Refining a nanobody against the protease Prp

The target was the ribosomal processing cysteine protease Prp from the Terrabacteria group.

Target sequence: MIQIRIREVDGHFIGLHFSGHAGSDEPGRDLICAAISSIAFGTLNALETMKPQQKLSVEENEIDIEVLNPDQVTDTILRTAYIQCETVRDQNQEFIQIKKEKVK

Starting nanobody, numbered sequentially along the chain: QVQLQESGGGLVQPGGSLRLSCAASGSNIRFMTMGWYRQPPGKQREWVATISYNGSAKYADSVKGRFAISRDNAKNTVYLQMNDLKPEDTAVYYCNASLFFIDSWGQGTQVTVSS

Here is the predicted structure of the unmutated complex.
């Protein structure tokens, strides 16, 4: 199961978290994992290119993005990633869980 | 996707040194975990060293104190400095790059330690 969590404050996306593990023998899961990994990688690269100095953590089965200085650019990057993840999830709900959390 | 090309292998005498390079292209390695693996003649591929995206390195016990992994993200390159080489270090050395479920391998470079 791939877990994707989005954190939101005052209408801005301030966090994006990916977790899960490879090694399932479910048919088609490897393709879904690759799609989500590509979205995560593209998002990390977009932030590094356009709005560096966000708080990023990349571990074996976990990627966390924390936006330290929210603005329209960071919000657009994270919203795009969220929409892309939902696009993959819509036909793969057995393998992907997406949760949006409002934070105070 | 990221393409990896190893270089720097060759024939060296016991006690000698070599420096392997792994040049990446097609994508940057900034957020990737990079690693070196080796396959000795007639044996299974085994882990040698890894270096995290932030520079933290880990080593197999058989190479600790003799090998040093490093990365230069500006050059999109990873290195393996191999000192005090022994005949048992003879192997094809492979570079690896990983991020989440993405996993890429180079074609390998031969290291032979023989008198």
């Amino acid at each position: 199961m791939i877990q994707i969590r989005i954190r939101e404050v005052d209408g801005h996306f301030i966090g994006l978290h990916f977790s899960g593990h490879a090694g399932s023998d479910e048919p088609g899961r490897d393709l879904i994992c690759a799609a989500i990994s590509s979205i995560a990688f593209g998002t990390l690269n977009a932030l590094e290119t356009m709005k560096p100095q966000q708080k990023l953590s990349v571990e074996e089965n976990e990627i966390d993005i924390e936006v330290l200085n929210p603005d329209q650019v960071t919000d657009t990057i994270l919203r795009t990633a969220y929409i892309q993840c939902e696009t993959v999830r819509d036909q793969n709900q057995e393998f992907i869980q997406i949760k949006k959390e409002k934070v105070k | 996707q990221v393409q990896l090309q190893e270089s720097g292998g060759g024939l060296v005498q016991p006690g000698g040194s070599l420096r392997l390079s792994c040049a990446a292209s097609g994508s940057n390695i900034r957020f990737m975990t990079m690693g070196w693996y080796r396959q000795p003649p007639g044996k299974q591929r085994e882990w040698v060293a890894t270096i995290s995206y932030n520079g933290s390195a880990k080593y197999a016990d058989s190479v600790k104190g003799r090998f040093a992994i490093s990365r230069d993200n500006a050059k999109n390159t990873v290195y393996l400095q191999m000192n005090d080489l022994k005949p048992e270090d003879t192997a094809v050395y492979y570079c690896n790059a990983s991020l989440f479920f993405i996993d890429s391998w180079g074609q390998g470079t031969q290291v032979t330690v023989s008198s």

All structures and outcomes described here were computed rather than measured, and real binding may differ.

The first round tested I102W in the nanobody's CDR3, and the variant ranked lower than the starting design. The isoleucine had rested against S37 and F41 on a target helix. With tryptophan, the complex could not be predicted reliably, perhaps because the large indole did not fit there. The starting design remained the incumbent, the best design so far and the basis for the next substitution.

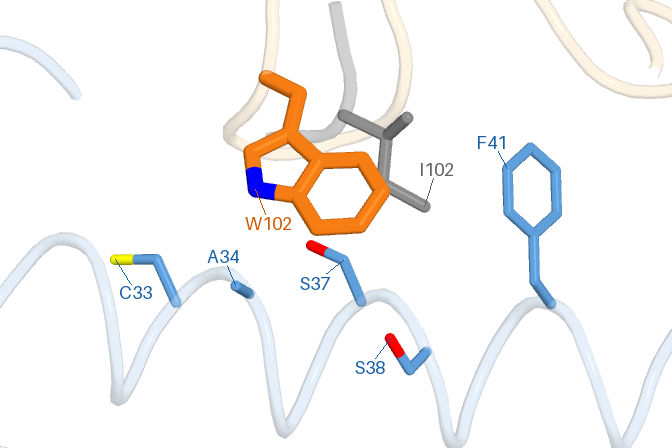
I102W is shown with the old side chain in gray, the new one in orange and target residues, including S37 and F41, in blue. The close-ups each come from a single predicted structure, whose polar contacts are dashed; the text goes by what most predictions agree on, which may be fewer bonds.

Round 2 made the CDR1 substitution N28V, which also ranked lower. The asparagine had formed a hydrogen bond with target N45, something a valine side chain cannot do. Loss of that polar pairing was a plausible cause, although the variant gave no dependable structure in which to check it.

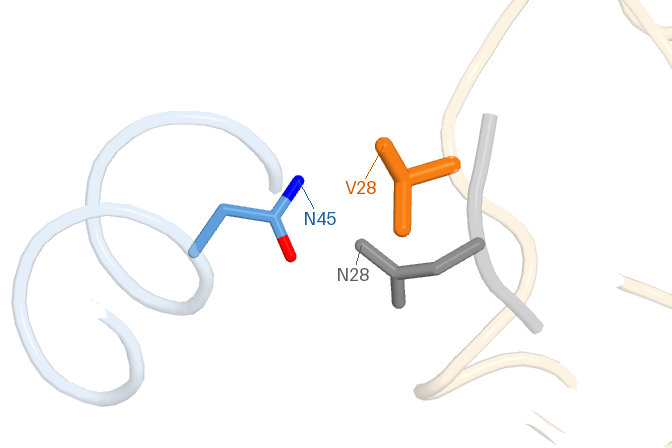
N28V is shown beside target N45.

In round 3, S27L at the neighboring position ranked below the incumbent. The serine had lain against target F41. Leucine might seem a natural partner for an aromatic ring, but the nanobody's placement became uncertain, suggesting that this site tolerated a bulky, branched hydrocarbon poorly.

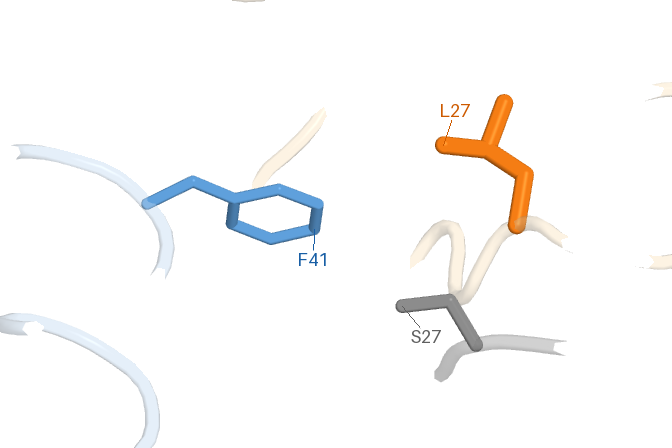
S27L is shown next to target F41.

Round 4 combined N28S and F31S in CDR1 and ranked far lower. Binder N28 had bonded to target N45, while F31 had covered a patch formed by target L44, E48 and L56. The serines shortened the polar side chain and removed the aromatic ring, and no reliable arrangement emerged. Uncovering the leucines was probably costly, but the two effects could not be separated.

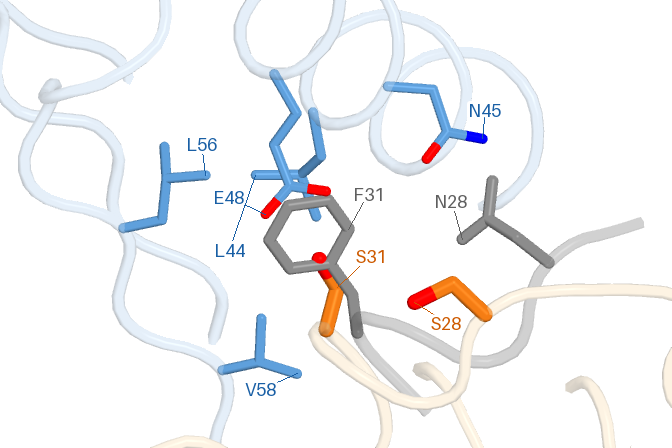
N28S and F31S are shown with target L44, N45, E48 and L56.

The CDR3 substitution F101G lowered the ranking in round 5. The phenylalanine had nestled among target I2, G20, H21, A22 and C33, with its backbone hydrogen-bonded to S37. Glycine offers nothing to fill that space and makes a loop more flexible. Either effect could explain why the variant had no well-defined position on the target.

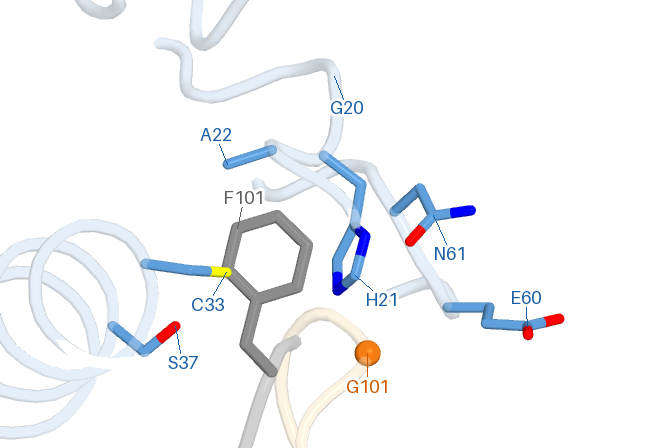
F101G is shown near target G20, H21, A22, C33 and S37.

Round 6 paired S27N in CDR1 with L99I in CDR3, and the design ranked higher. N27 lay against target F41 as the serine had. I99 kept the leucine's contact with F41 and also reached V58 and I63 on the target's strands. This broader hydrophobic contact may have produced the gain, although neither substitution was tested alone. Both were carried forward in the new incumbent.

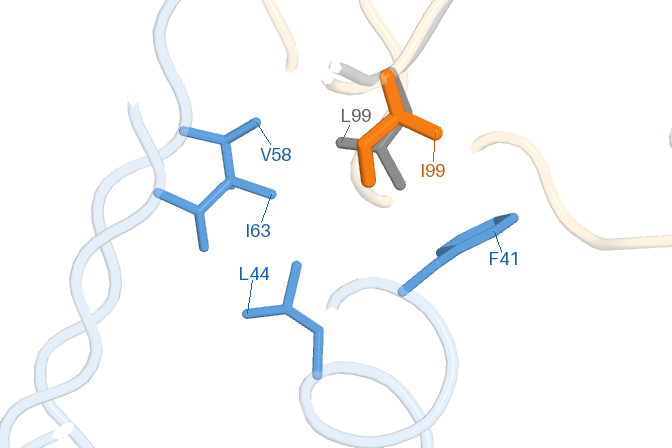
L99I is shown among target F41, L44, V58 and I63.

In round 7, F101S ranked lower than this incumbent. The serine preserved the backbone hydrogen bond to target S37, still touched C33, and added hydrogen bonds to S37 and the backbone of C33. It lost the ring's contacts with I2, G20 and H21, however. Extra polar bonds apparently did not compensate for leaving that space unfilled.

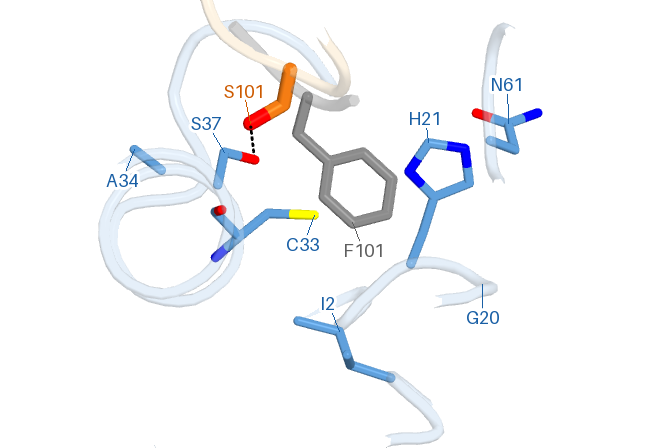
F101S is shown with target I2, G20, H21, C33 and S37.

Round 8 introduced F31R together with Y53F in CDR2, and the pair ranked far lower. Arginine put a charge where F31 had met target L44, E48 and L56. Y53 had touched target V58 and hydrogen-bonded to the backbone of L56, and phenylalanine lacked its hydroxyl. The predicted complex was too uncertain to interpret, but any attraction between arginine and E48 was evidently insufficient to rescue it.

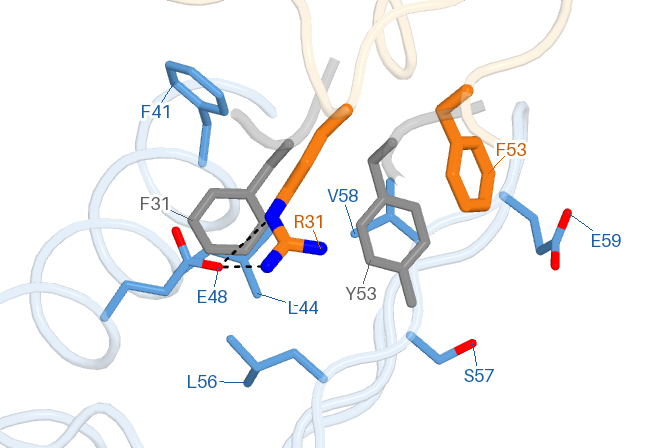
F31R and Y53F are shown near target L44, E48, L56 and V58.

Y53F was combined with F101N in round 9, and this variant too ranked far below the incumbent. It gave up the tyrosine hydroxyl near target L56 and placed a small amide where a ring had met target I2, G20, H21 and C33. No trustworthy placement resulted. The earlier results at position 101 made loss of that ring a likely contributor.

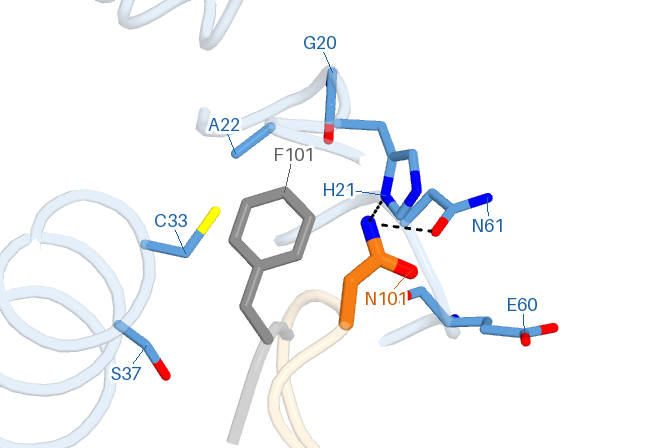
F101N is shown beside target G20, H21, C33 and S37.

Round 10 tested Y53D alone, which ranked about level with the incumbent and was not kept. The aspartate only grazed target V58, the hydrogen bond to L56 disappeared, and binder I99 also lost contact with V58. These interactions therefore seemed dispensable, which pointed toward F31R and F101N as the likelier causes of the two preceding results.

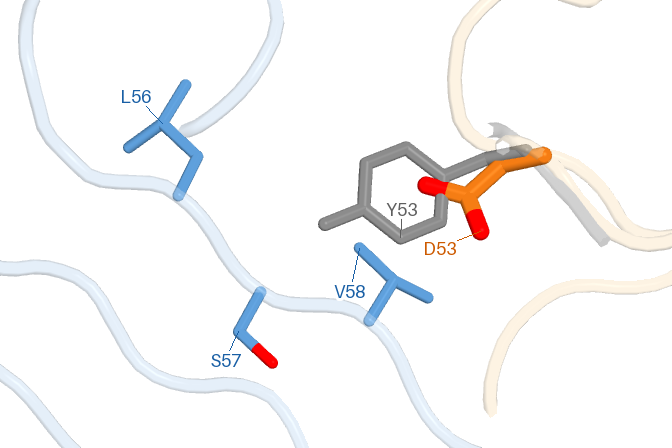
Y53D is shown against target L56, S57 and V58.

With N28V and R30T in CDR1, the round 11 design ranked far lower. In the incumbent, N28 hydrogen-bonded to target N45 and R30 formed a salt bridge with target E48. Neither new side chain could reproduce its predecessor's interaction, and the nanobody could not be positioned with confidence. The fall exceeded that for N28V alone, hinting at an added cost from threonine, though the incumbent had changed in between.

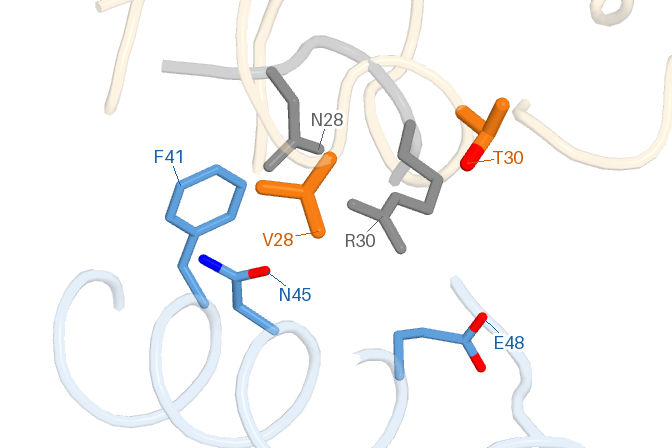
N28V and R30T are shown with target F41, N45 and E48.

Round 12 brought together Y53W in CDR2 and F100L in CDR3, and the result ranked higher. W53 lay across target L56 and V58, bonding to the backbone of V58 where tyrosine had bonded to that of L56. L100 retained contacts with target F18, S37, N61 and I63, gave up S19, and gained I36 and E62. A flexible aliphatic side chain may have fitted between helix and strands more easily than a flat ring.

The rest of CDR3 adjusted as well. Binder F101 gained target N61 and lost H21, I102 gained A34, and I99 lost V58. The improvement could not be assigned to either substitution alone, and both passed into the incumbent.

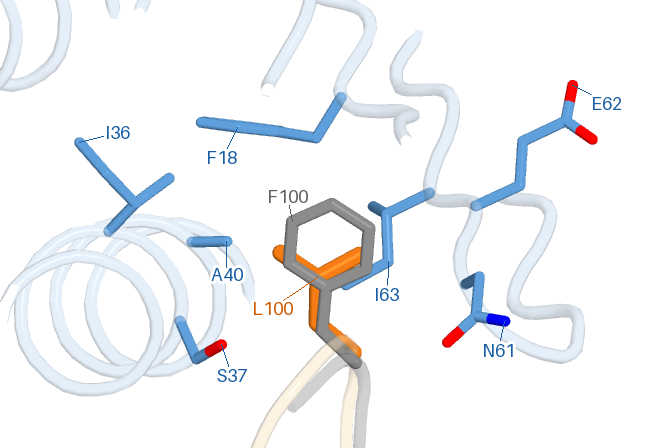
F100L is shown among target F18, I36, S37, N61, E62 and I63.

R30H left the ranking essentially unchanged in round 13. Histidine made only marginal contact with target E48, where arginine had formed a salt bridge. That bridge thus appeared to contribute little, as is common for charge pairs exposed to water, and its loss alone was unlikely to explain round 11. The incumbent kept R30.

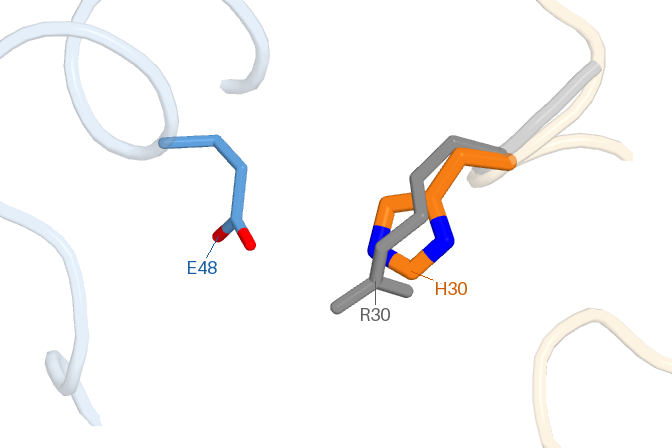
R30H is shown next to target E48.

In round 14, L100Q ranked far lower. The leucine had sat among target F18, I36 and I63, with further contacts to S37, N61 and E62. Glutamine is similar in size but ends in an amide that is costly to bury without hydrogen-bond partners. The variant yielded no credible complex, consistent with a need for a hydrophobic side chain here.

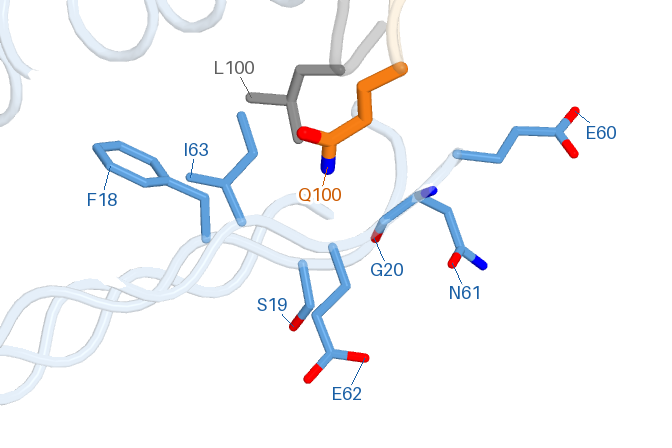
L100Q is shown near target F18, S19, N61, E62 and I63.

Round 15 placed two tyrosines in CDR1, R30Y and F31Y, and ranked far below the incumbent. Y30 lost the salt bridge to target E48 and made no consistent contact in its place. Y31 still covered L44, E48 and L56 and added a hydrogen bond to E48. These contacts did not explain so large a fall, particularly as R30H had shed the same bridge without penalty.

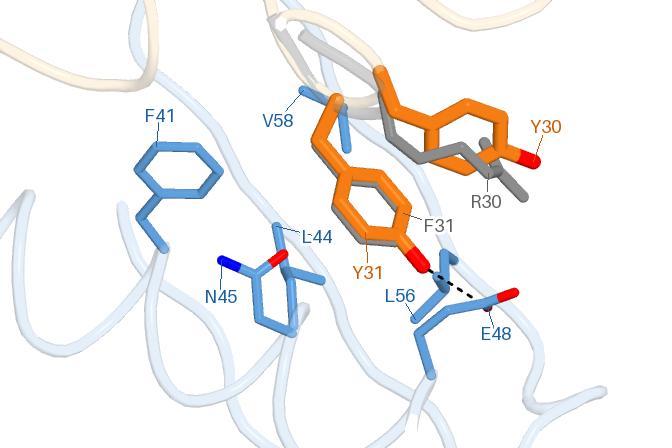
R30Y and F31Y are shown with target L44, N45, E48 and L56.

The reversion W53Y, combined with I102L in round 16, ranked about the same as the incumbent, so neither was adopted. Tyrosine restored the hydrogen bond to the backbone of target L56 and still touched V58, while L102 met A34 and S37 just as isoleucine had. Unless the two substitutions offset each other, this suggested that F100L had mattered more than Y53W in round 12.

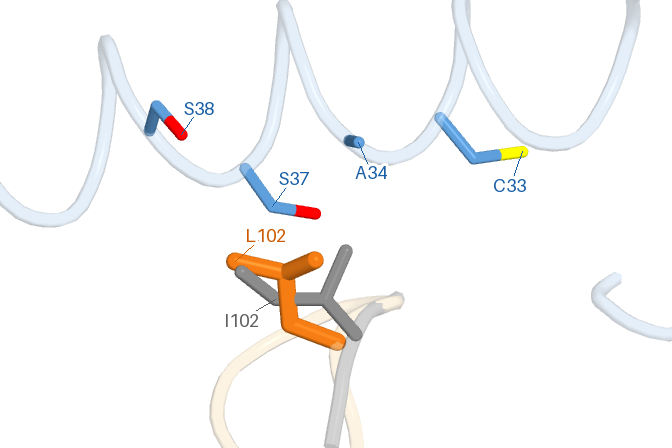
I102L is shown beside target C33, A34, S37 and S38.

Round 17 tested F101W, which ranked higher. Tryptophan kept the phenylalanine's contacts with target I2, S19, G20 and C33 and its backbone bond to S37. It also reached A22 and I36 and formed a hydrogen bond with N61, while binder L100 relinquished I36. The indole probably filled the site more completely while offering a donor to its polar edge. W101 was carried forward.

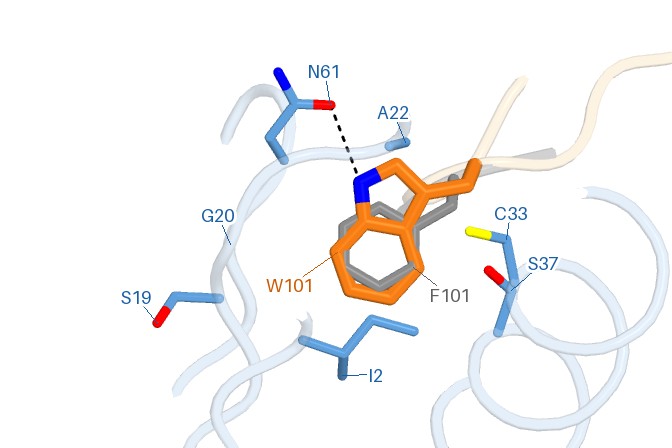
F101W is shown among target I2, S19, G20, A22, C33, S37 and N61.

In round 18, the CDR2 substitution N54K made no appreciable difference to the ranking. Neither asparagine nor lysine stayed in contact with the target, so the added charge presumably had no partner to act on. N54 was retained.

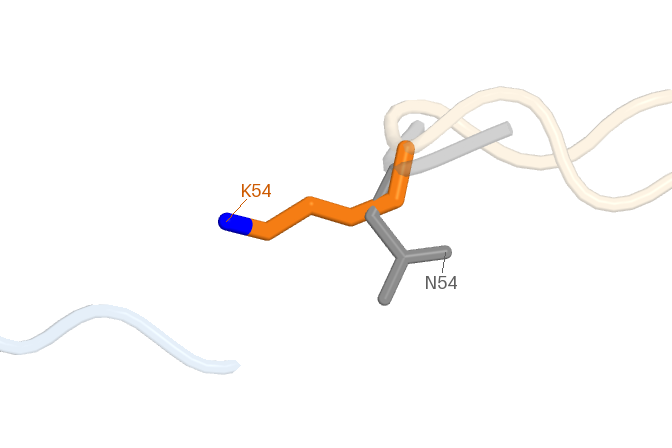
N54K is shown with no target residue near enough to be drawn.

F31Q, in round 19, ranked far lower. Glutamine replaced the ring that had covered target L44, E48 and L56, and the prediction no longer settled on a convincing complex. Made alone, this substitution showed how sensitive position 31 was, and it supported the inference that losing the ring had hurt in rounds 4 and 8.

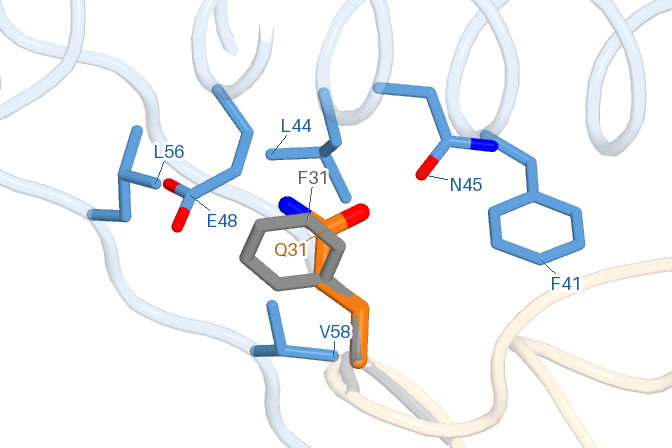
F31Q is shown with the variant laid onto the earlier design's pose, near target L44, E48 and L56.

The best design overall was the incumbent from round 17, carrying S27N, Y53W, L99I, F100L and F101W. It ranked far higher than the starting nanobody, and its interface was predicted with moderate confidence.

Final sequence: QVQLQESGGGLVQPGGSLRLSCAASGNNIRFMTMGWYRQPPGKQREWVATISWNGSAKYADSVKGRFAISRDNAKNTVYLQMNDLKPEDTAVYYCNASILWIDSWGQGTQVTVSS

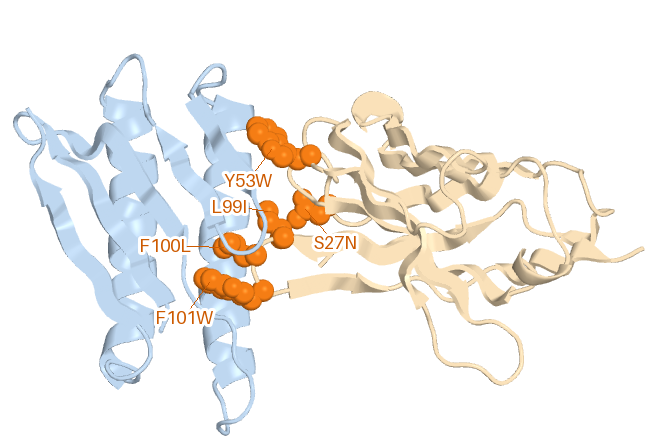
The final complex is shown with the target in pale blue, the binder in pale orange and the side chains that differ from the start as orange spheres.

Against this target, the predictions favored a hydrophobic run in CDR3. In the best design, binder I99 met target F41 and I63, and L100 lay against F18 and I63. Position 101 called for a large aromatic side chain, best of all tryptophan, which occupied the site around target I2, G20 and C33 and hydrogen-bonded to S37 and N61. At position 102, isoleucine, and apparently leucine, suited the helix surface at target A34 and S37.

Outside CDR3, the clearest preference was for phenylalanine at binder position 31, over target L44, E48 and L56, with binder N27 and M32 resting on target F41. Asparagine was preferred at 28, although its bond to target N45 was not among the final contacts. Position 53 accepted tryptophan, tyrosine or aspartate, 54 accepted lysine, and 30 accepted histidine as well as arginine.

The predictions disfavored small or polar replacements at 31 and 101, glutamine at 100, tryptophan at 102, leucine at 27 and paired tyrosines at 30 and 31. Added hydrogen bonds were no guarantee of a higher rank, and the designs expected to bind best kept well-fitted hydrophobic side chains at positions 31, 100 and 101.